The starting design is an antibody Fv set against the B5 domain of the phenylalanine--tRNA ligase beta subunit from Anaplasma marginale. Its heavy chain (HC) lies mostly across the target's helices, while its light chain (LC) meets a neighbouring loop.

Target sequence: SEGRVISFNPDSVGVIGSVEIEREEILRILTALGFDVNADKDRQWEVSVPSWRLADVRSSFDVVEEVLRMHGYDKVQE

Starting Fv: VH: EVKLVESGGGLVKPGGSLKLSCAASGFTFSSYFMSWVRQSPEKRLEWVAEVIEGGGKTYYPDTVTGRFTISRDNAKNILYLEMSSLRSEDTAMYYCTRNGASPDSLGTFEYWGQGTLVTVSA VL: DILLTQSPASLSASVGETVTITCRASENVDYLLAWYQQKQGKSPQLLVYNADILAEGVPSRFSGSGSDTQFSLKINTLQPEDFGTYYCQHSYDSPLTFGGGTKLEIK

In silico complex, binder last:
Amino acid sequence: SEGRVISFNPDSVGVIGSVEIEREEILRILTALGFDVNADKDRQWEVSVPSWRLADVRSSFDVVEEVLRMHGYDKVQE
Amino acid sequence: EVKLVESGGGLVKPGGSLKLSCAASGFTFSSYFMSWVRQSPEKRLEWVAEVIEGGGKTYYPDTVTGRFTISRDNAKNILYLEMSSLRSEDTAMYYCTRNGASPDSLGTFEYWGQGTLVTVSA
Amino acid sequence: DILLTQSPASLSASVGETVTITCRASENVDYLLAWYQQKQGKSPQLLVYNADILAEGVPSRFSGSGSDTQFSLKINTLQPEDFGTYYCQHSYDSPLTFGGGTKLEIK
């Protein structure tokens, strides 16, 4: 089946999650999770969803959730 | 009730400086991106500055980059716009705006103040 | 910069008519297009965001449509309070830009 590309504003992660997070960190997280990210634009990044995630990553809200989930895991490290 | 009240406008000569203030109430100020949008005498609207909720990142169009500085004081619920090297084309009504809250609405201007007039004239 | 071209620049219509205003973007802006209404002597107010979602409190006679580069705002059964100027605005990339406006006047 065809892949999906999601338009995503990385600044939404910090405001929605009430956290301080840098765009570089957001990019690293998404890349580590298997997403292909075109971050050339200043506001909207283009996030290509890997084939095994098409059922559960369908919108920019889902992308924000993926970053916040991984960020939360990293914060639990003592 | 969301309320945004701008102040600090006035008459200034070219090359001069002004600092605008926007007092915010009726919402959790620190949870929202804020922007300044201006309207020229010809009624053209132009976005001129944006700051994220914590104040750590700002955006400007090329028309004002290097001359305008947006900032916020989240303890006092005040948004600022410092303007320098003012030109006649900066003459406009300056509006304080609260941006949208969702991932897809962060670039929209949900609430607007009544504006403060800046006139740049010899 | 993404240029937004509104049509028409001005429009005269009678109460009860249905009018449509268009906004064309010079580049694809996805669904990230908003509409604002400005009445004489007042601040702009958000009507529509994300192309077709009505802002809180906006009457259902307003509707937005379109995507990518072609967008429309439709006002069904025009009311006296609908006269004013309408602006489109994209949020796809910096700088955020507005259309030149469409002035809606009573005939």

The structures are computed, and every verdict on binding comes from a prediction of the interface, not a measurement. Numbering runs sequentially along each chain, with no antibody scheme. Binder residues carry HC or LC, and unprefixed residues belong to the target.

In CDR-H3, HC P103 nestles among S12, I16, F61 and V64, and HC D104 hydrogen bonds to S60. HC F33, HC E53 and HC L106 gather around V15. Over at the loop, HC E50 forms a salt bridge with R43, while CDR-L3 and LC L32 cover the stretch from K41 to Q44. Each variant is built on the best design so far and compared with it.

HC K57L may make the antibody a weaker binder than the starting design, according to the prediction. This CDR-H2 lysine sits near R23, another positive charge, and leucine removes that repulsion while only grazing D11. Possibly the lysine's attraction to acidic D11 outweighs the cost of being near R23.

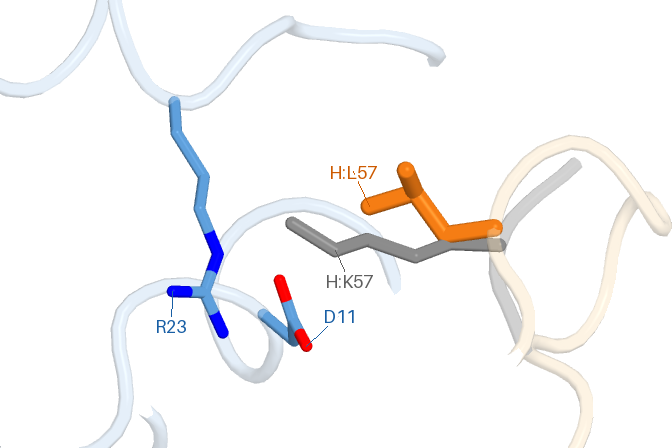
HC K57L beside D11 and R23, with the old side chain gray, the new one orange and target residues blue. Only one of the repeated predictions is pictured each time, with dashes for its possible hydrogen bonds; the discussion ignores those that don't recur across predictions.

Predicted binding for the LC L32A variant seems far weaker than for the starting design. The CDR-L1 leucine rests against Q44, and with alanine there the antibody cannot be placed reliably on the target. Lost support for Q44 is a reasonable guess, but there are no dependable new contacts to check.

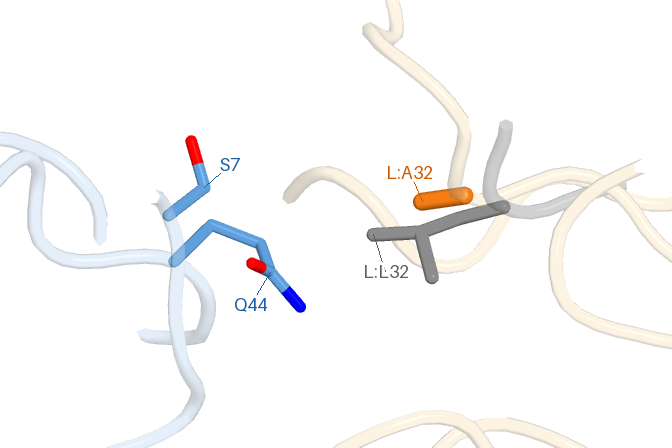
LC L32A with target S7 and Q44.

The modelled complex with the HC Y59L variant holds together about as tightly as the starting one, and the mutation is not kept. In CDR-H2, tyrosine hydrogen bonds to D11 and R23 and leans on D42, whereas leucine just brushes R43. Elsewhere, HC L106 trades V15 for N9 and LC S94 loses its hydrogen bond to R43. The contacts don't explain why these losses cost so little.

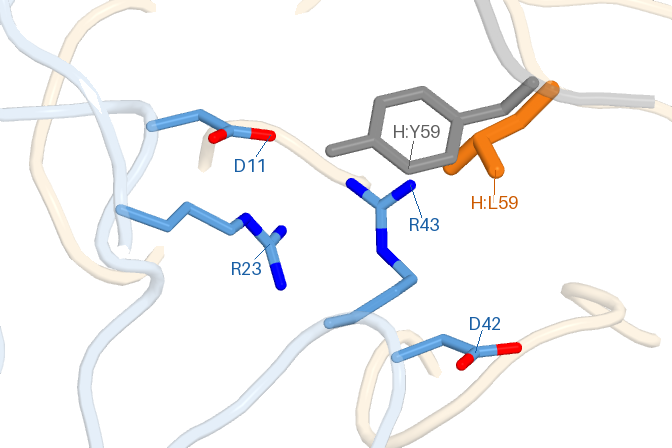
HC Y59L among target D11, R23, D42 and R43.

Once HC P103F is introduced, the antibody is predicted to bind neither more nor less tightly, so proline stays. Phenylalanine keeps I16 and F61 and reaches S60, but gives up S12 and V64. The HC D104 hydrogen bond to S60 and the HC E53 contact with V15 also go. The larger hydrophobic surface may roughly repay what it disturbs.

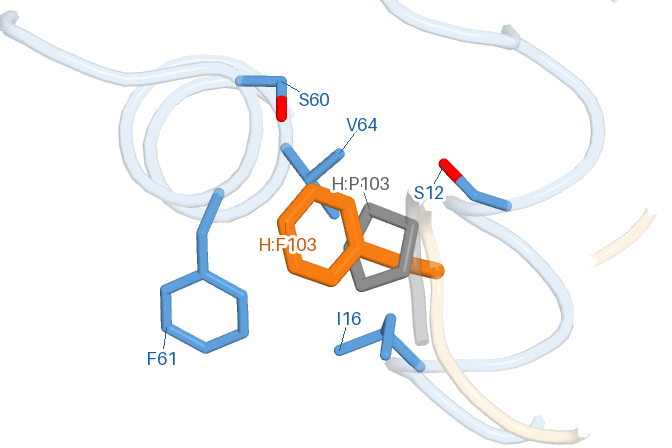
HC P103F with target S12, I16, S60, F61 and V64.

What HC S102D does, basically, is boost predicted binding, and it is carried forward. This CDR-H3 serine lies against F61, yet the aspartate has no lasting contact with the target. Direct contacts therefore don't explain the gain, though an effect on loop shape or longer-range electrostatics is possible.

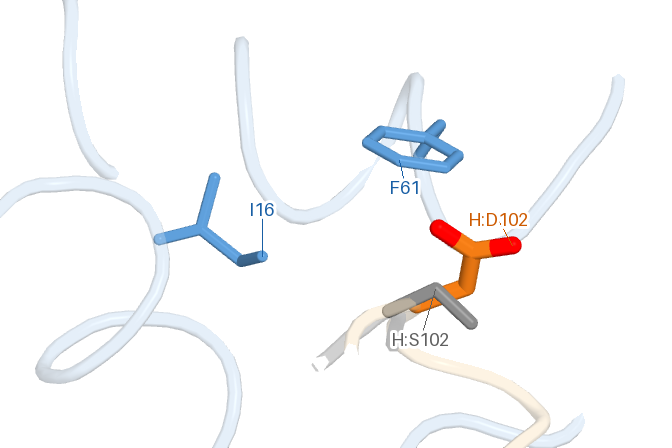
HC S102D near target I16 and F61.

HC E53Q is expected to leave the antibody less potent at binding than the best design so far. The CDR-H2 glutamate touches V15, and glutamine keeps that contact while adding a hydrogen bond to the G14 backbone. Since the two side chains are nearly the same shape, the lost negative charge may matter more than the extra bond.

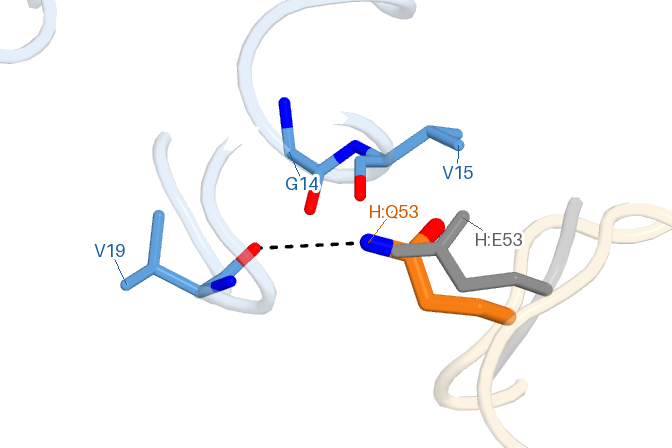
HC E53Q alongside target G14, V15 and V19.

Computed binding strength for HC S31R looks level with the best design so far, and serine is retained. Both side chains only skim V15 from CDR-H1. The position seems too peripheral for arginine's length or charge to find a use.

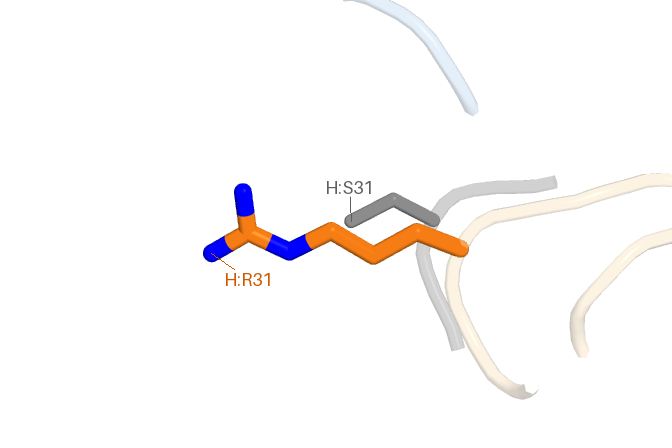
HC S31R, with no target residue close enough to be drawn.

The LC E27D variant is modelled to hold the target about as tightly as the best design so far, and is not adopted. The CDR-L1 glutamate makes glancing contact with K41, which the shorter aspartate does not sustain. So marginal a contact probably contributes little in this design.

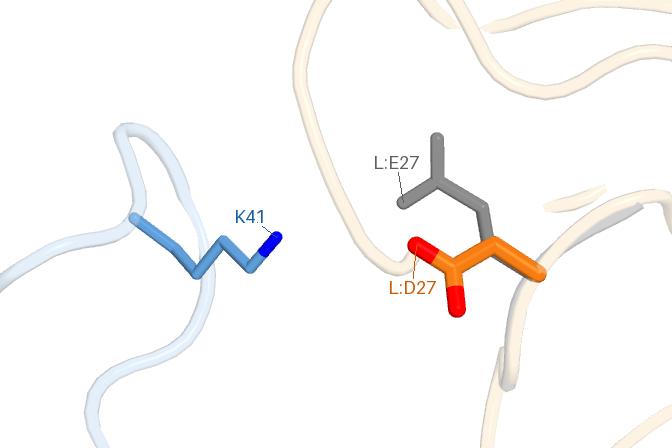
LC E27D and target K41.

With LC S94K in place, the antibody becomes a far weaker binder in the prediction. In the best design so far, this CDR-L3 serine only lightly touches D42 and R43, and the lysine variant yields no trustworthy pose. A long, positive side chain might crowd the loop or repel R43, but that is an inference from the earlier structure.

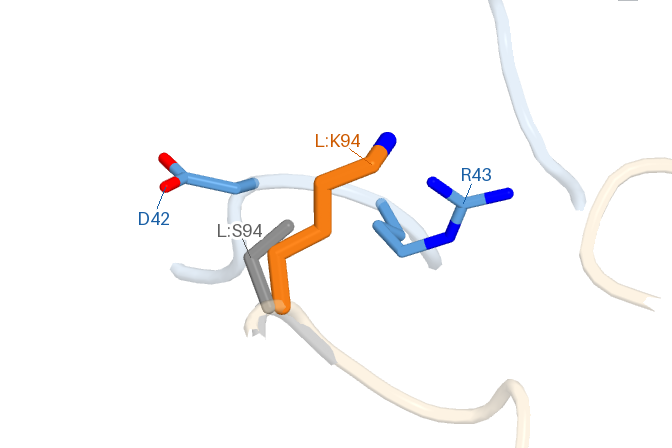
LC S94K near target D42 and R43, with the variant laid onto the earlier design's pose.

The effect of HC L106I is to reduce predicted binding. Leucine in CDR-H3 spans S12 and V15, whereas isoleucine keeps only S12, and a new contact between LC S94 and R43 does not make up the difference. The two are equal in size, so branching closer to the backbone probably fits this helix surface less well.

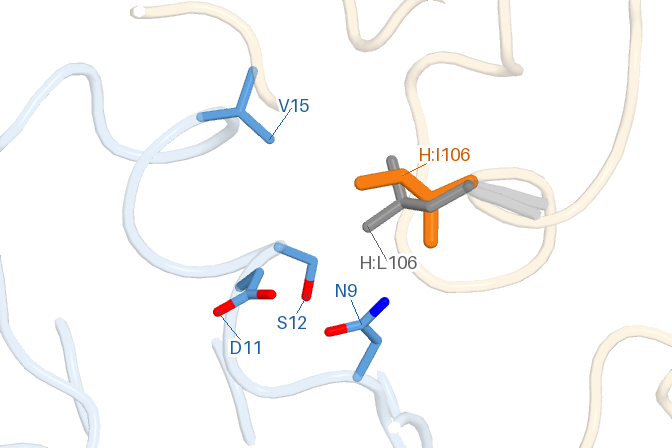
HC L106I with target N9, D11, S12 and V15.

HC E53F may render the antibody less potent than the best design so far, going by the computed binding. Where glutamate touches V15, phenylalanine spreads over G14, V15, V19 and E20. HC L106 also picks up D11, and LC Y92 gains a backbone hydrogen bond with Q44. Both replacements for HC E53 add contacts, remove the charge and fare worse, which suggests the acid is useful even without a visible salt bridge.

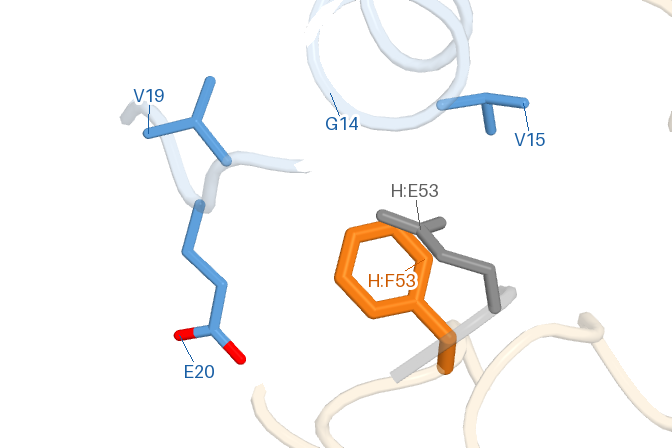
HC E53F with target G14, V15, V19 and E20.

Predicted affinity for the LC D93G variant comes out below that of the best design so far. The CDR-L3 aspartate lies against K41, forms a salt bridge with it and hydrogen bonds to the D42 backbone, despite being near that residue's negative charge. Glycine manages only a faint touch on Q44, while LC Y92 slips off Q44 and HC L106 off V15. Missing side-chain contacts and a floppier loop could both contribute.

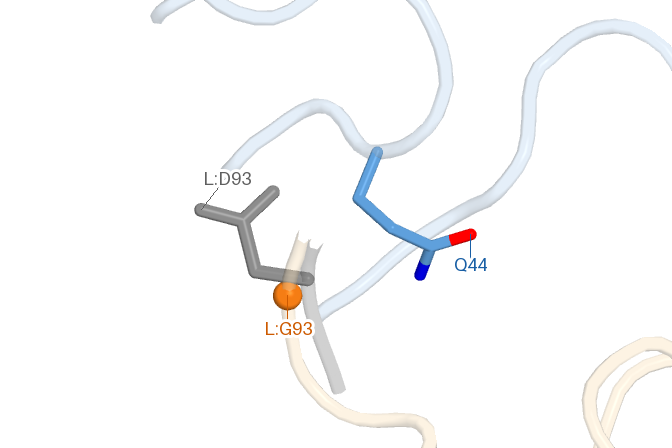
LC D93G near target Q44, with the old binder laid onto the new pose.

The complex with the HC L106F variant is predicted to be far looser than with the best design so far. Phenylalanine meets S12 and V15 just as leucine does, though LC Y92 loses its contact with Q44. That alone hardly explains so large a drop. Taken with the isoleucine result, it suggests a spot that suits leucine's particular shape.

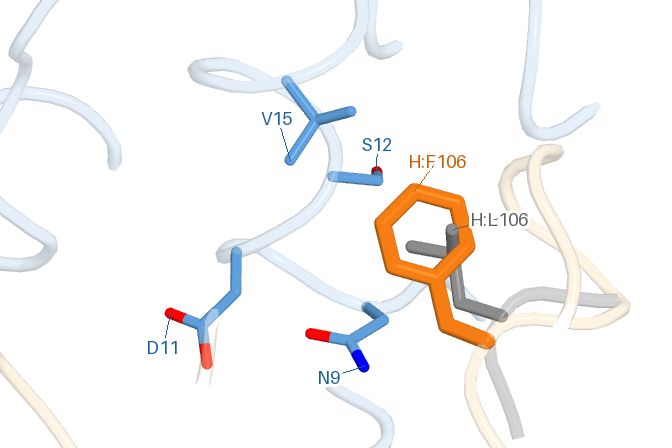
HC L106F with target N9, D11, S12 and V15.

Once LC S94N goes in, the antibody becomes a tighter predicted binder, and the mutation joins HC S102D. Where serine hardly reaches D42 and R43, asparagine hydrogen bonds to both and rests against R43. New hydrogen bonds involving backbone atoms also link HC L106 and LC D93 to R43, and LC Y92 to Q44, although the LC D93 salt bridge with K41 goes. A compact, neutral amide seems to supply the reach that serine lacks, without lysine's length or charge.

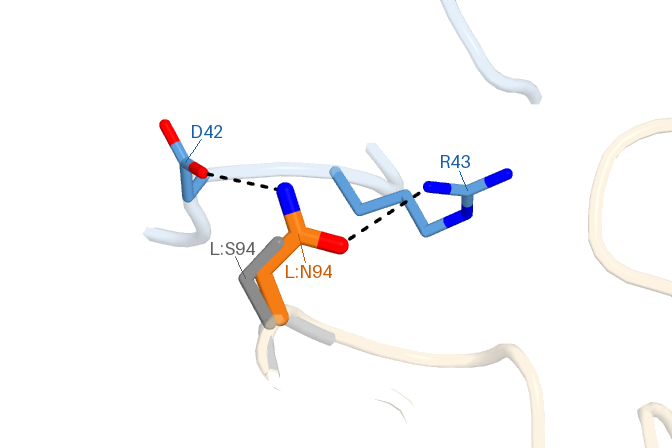
LC S94N beside target D42 and R43.

What LC L32A does on this updated background is sharply reduce predicted binding. Leucine's contact with Q44 disappears, and alanine finds no stable partner. The HC L106 backbone bond to R43 is lost too, as are salt bridges that the best design so far makes from HC K57 to D11 and from LC E27 to K41. A large drop on both backgrounds suggests that this leucine helps seat the wider interface.

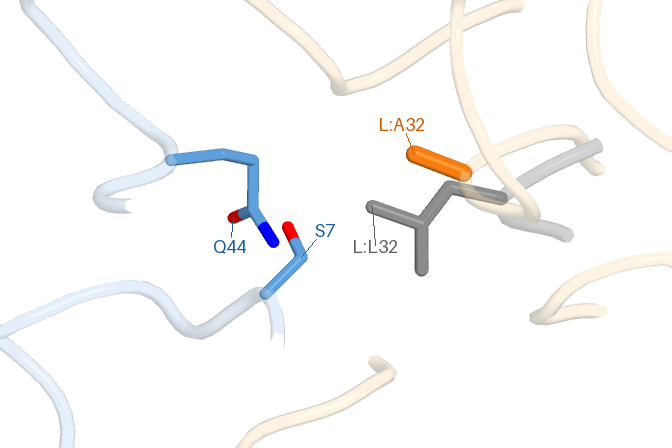
LC L32A shown with target S7 and Q44.

HC F33T is predicted to make the antibody bind less strongly than the best design so far. The CDR-H1 ring covers D11 and V15, while threonine scarcely reaches V15. HC I52 and HC L106 gain contact with D11, but apparently cannot replace a broad aromatic face laid on the helix.

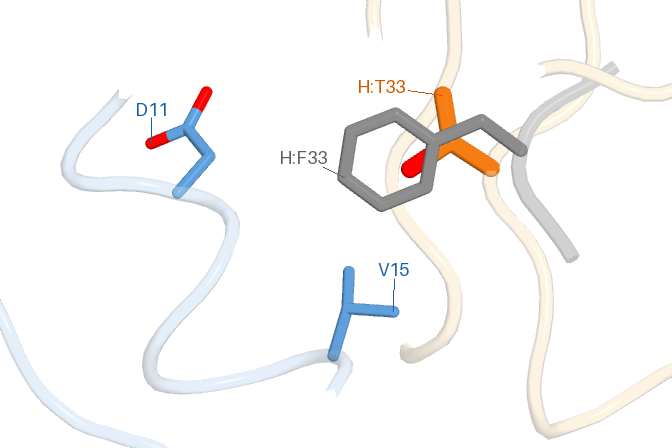
HC F33T next to target D11 and V15.

Modelled binding for the LC Y92I variant seems stronger than for the best design so far, and the mutation is kept. Like tyrosine, isoleucine at this CDR-L3 position lies against K41 and Q44 and makes a backbone-to-backbone hydrogen bond with Q44. Tyrosine's hydrogen bond to E46 is lost, along with the LC E27 salt bridge to K41. No new contact accounts for the gain, though the smaller side chain may settle more easily against the loop.

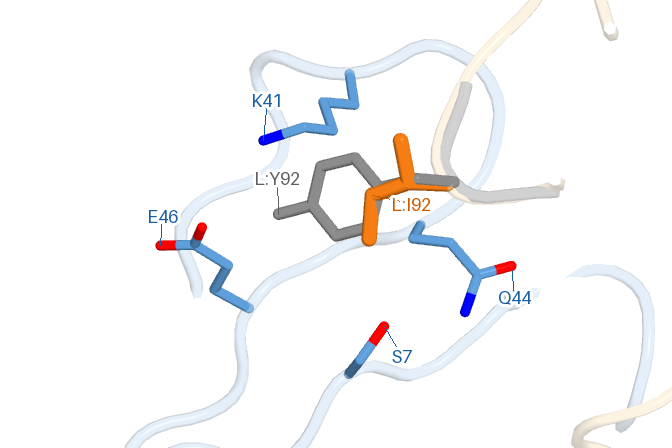
LC Y92I with target S7, K41, Q44 and E46.

The HC P103R variant is computed to grip the target far less tightly than the best design so far. Proline sits on the hydrophobic patch of I16, F61 and V64. Arginine keeps I16 but leaves the other two, instead touching and hydrogen bonding to S60. Hydrogen bonds from HC D104 to S60, LC I92 to Q44 and LC D93 to R43 also disappear. Since phenylalanine is tolerated on the starting background, putting a charge on this patch is a likelier cause than losing proline itself.

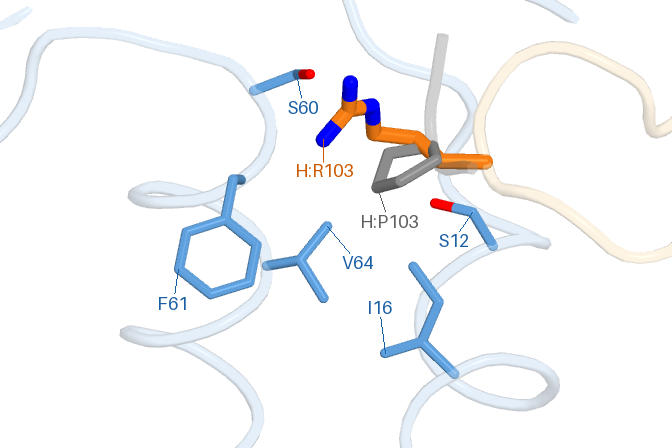
HC P103R among target S12, I16, S60, F61 and V64.

The best design overall combines HC S102D, LC S94N and LC Y92I, and is predicted to bind far better than the start, with a confidently modelled interface.

Final Fv: VH: EVKLVESGGGLVKPGGSLKLSCAASGFTFSSYFMSWVRQSPEKRLEWVAEVIEGGGKTYYPDTVTGRFTISRDNAKNILYLEMSSLRSEDTAMYYCTRNGADPDSLGTFEYWGQGTLVTVSA VL: DILLTQSPASLSASVGETVTITCRASENVDYLLAWYQQKQGKSPQLLVYNADILAEGVPSRFSGSGSDTQFSLKINTLQPEDFGTYYCQHSIDNPLTFGGGTKLEIK

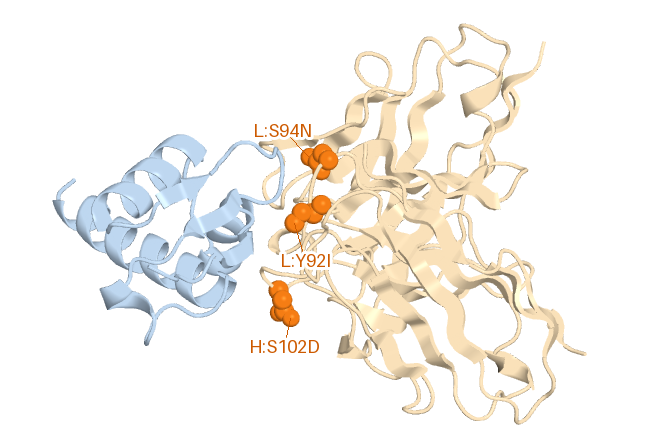
The whole final complex, with the target pale blue, the binder pale orange and the side chains that differ from the start as orange spheres.

On this target's helices, the predictions favor well-fitted hydrophobic side chains: an aromatic ring at HC 33 over D11 and V15, leucine at HC 106 against S12 and V15, and a nonpolar residue such as proline at HC 103 facing I16 and F61. Along the K41 to Q44 loop, they favor leucine at LC 32, isoleucine at LC 92, and compact hydrogen-bonding groups, namely aspartate at LC 93 and asparagine at LC 94. They also prefer acids at HC 53 and HC 102 and lysine at HC 57, for reasons the contacts leave uncertain, while HC 31, HC 59 and LC 27 tolerate the replacements tried.

The predictions argue against long, positive side chains at HC 103 or LC 94, against trimming LC 32, LC 93 or HC 33, and against reshaping HC 106. Extra contacts alone are a poor guide here, since shape and charge appear to matter more.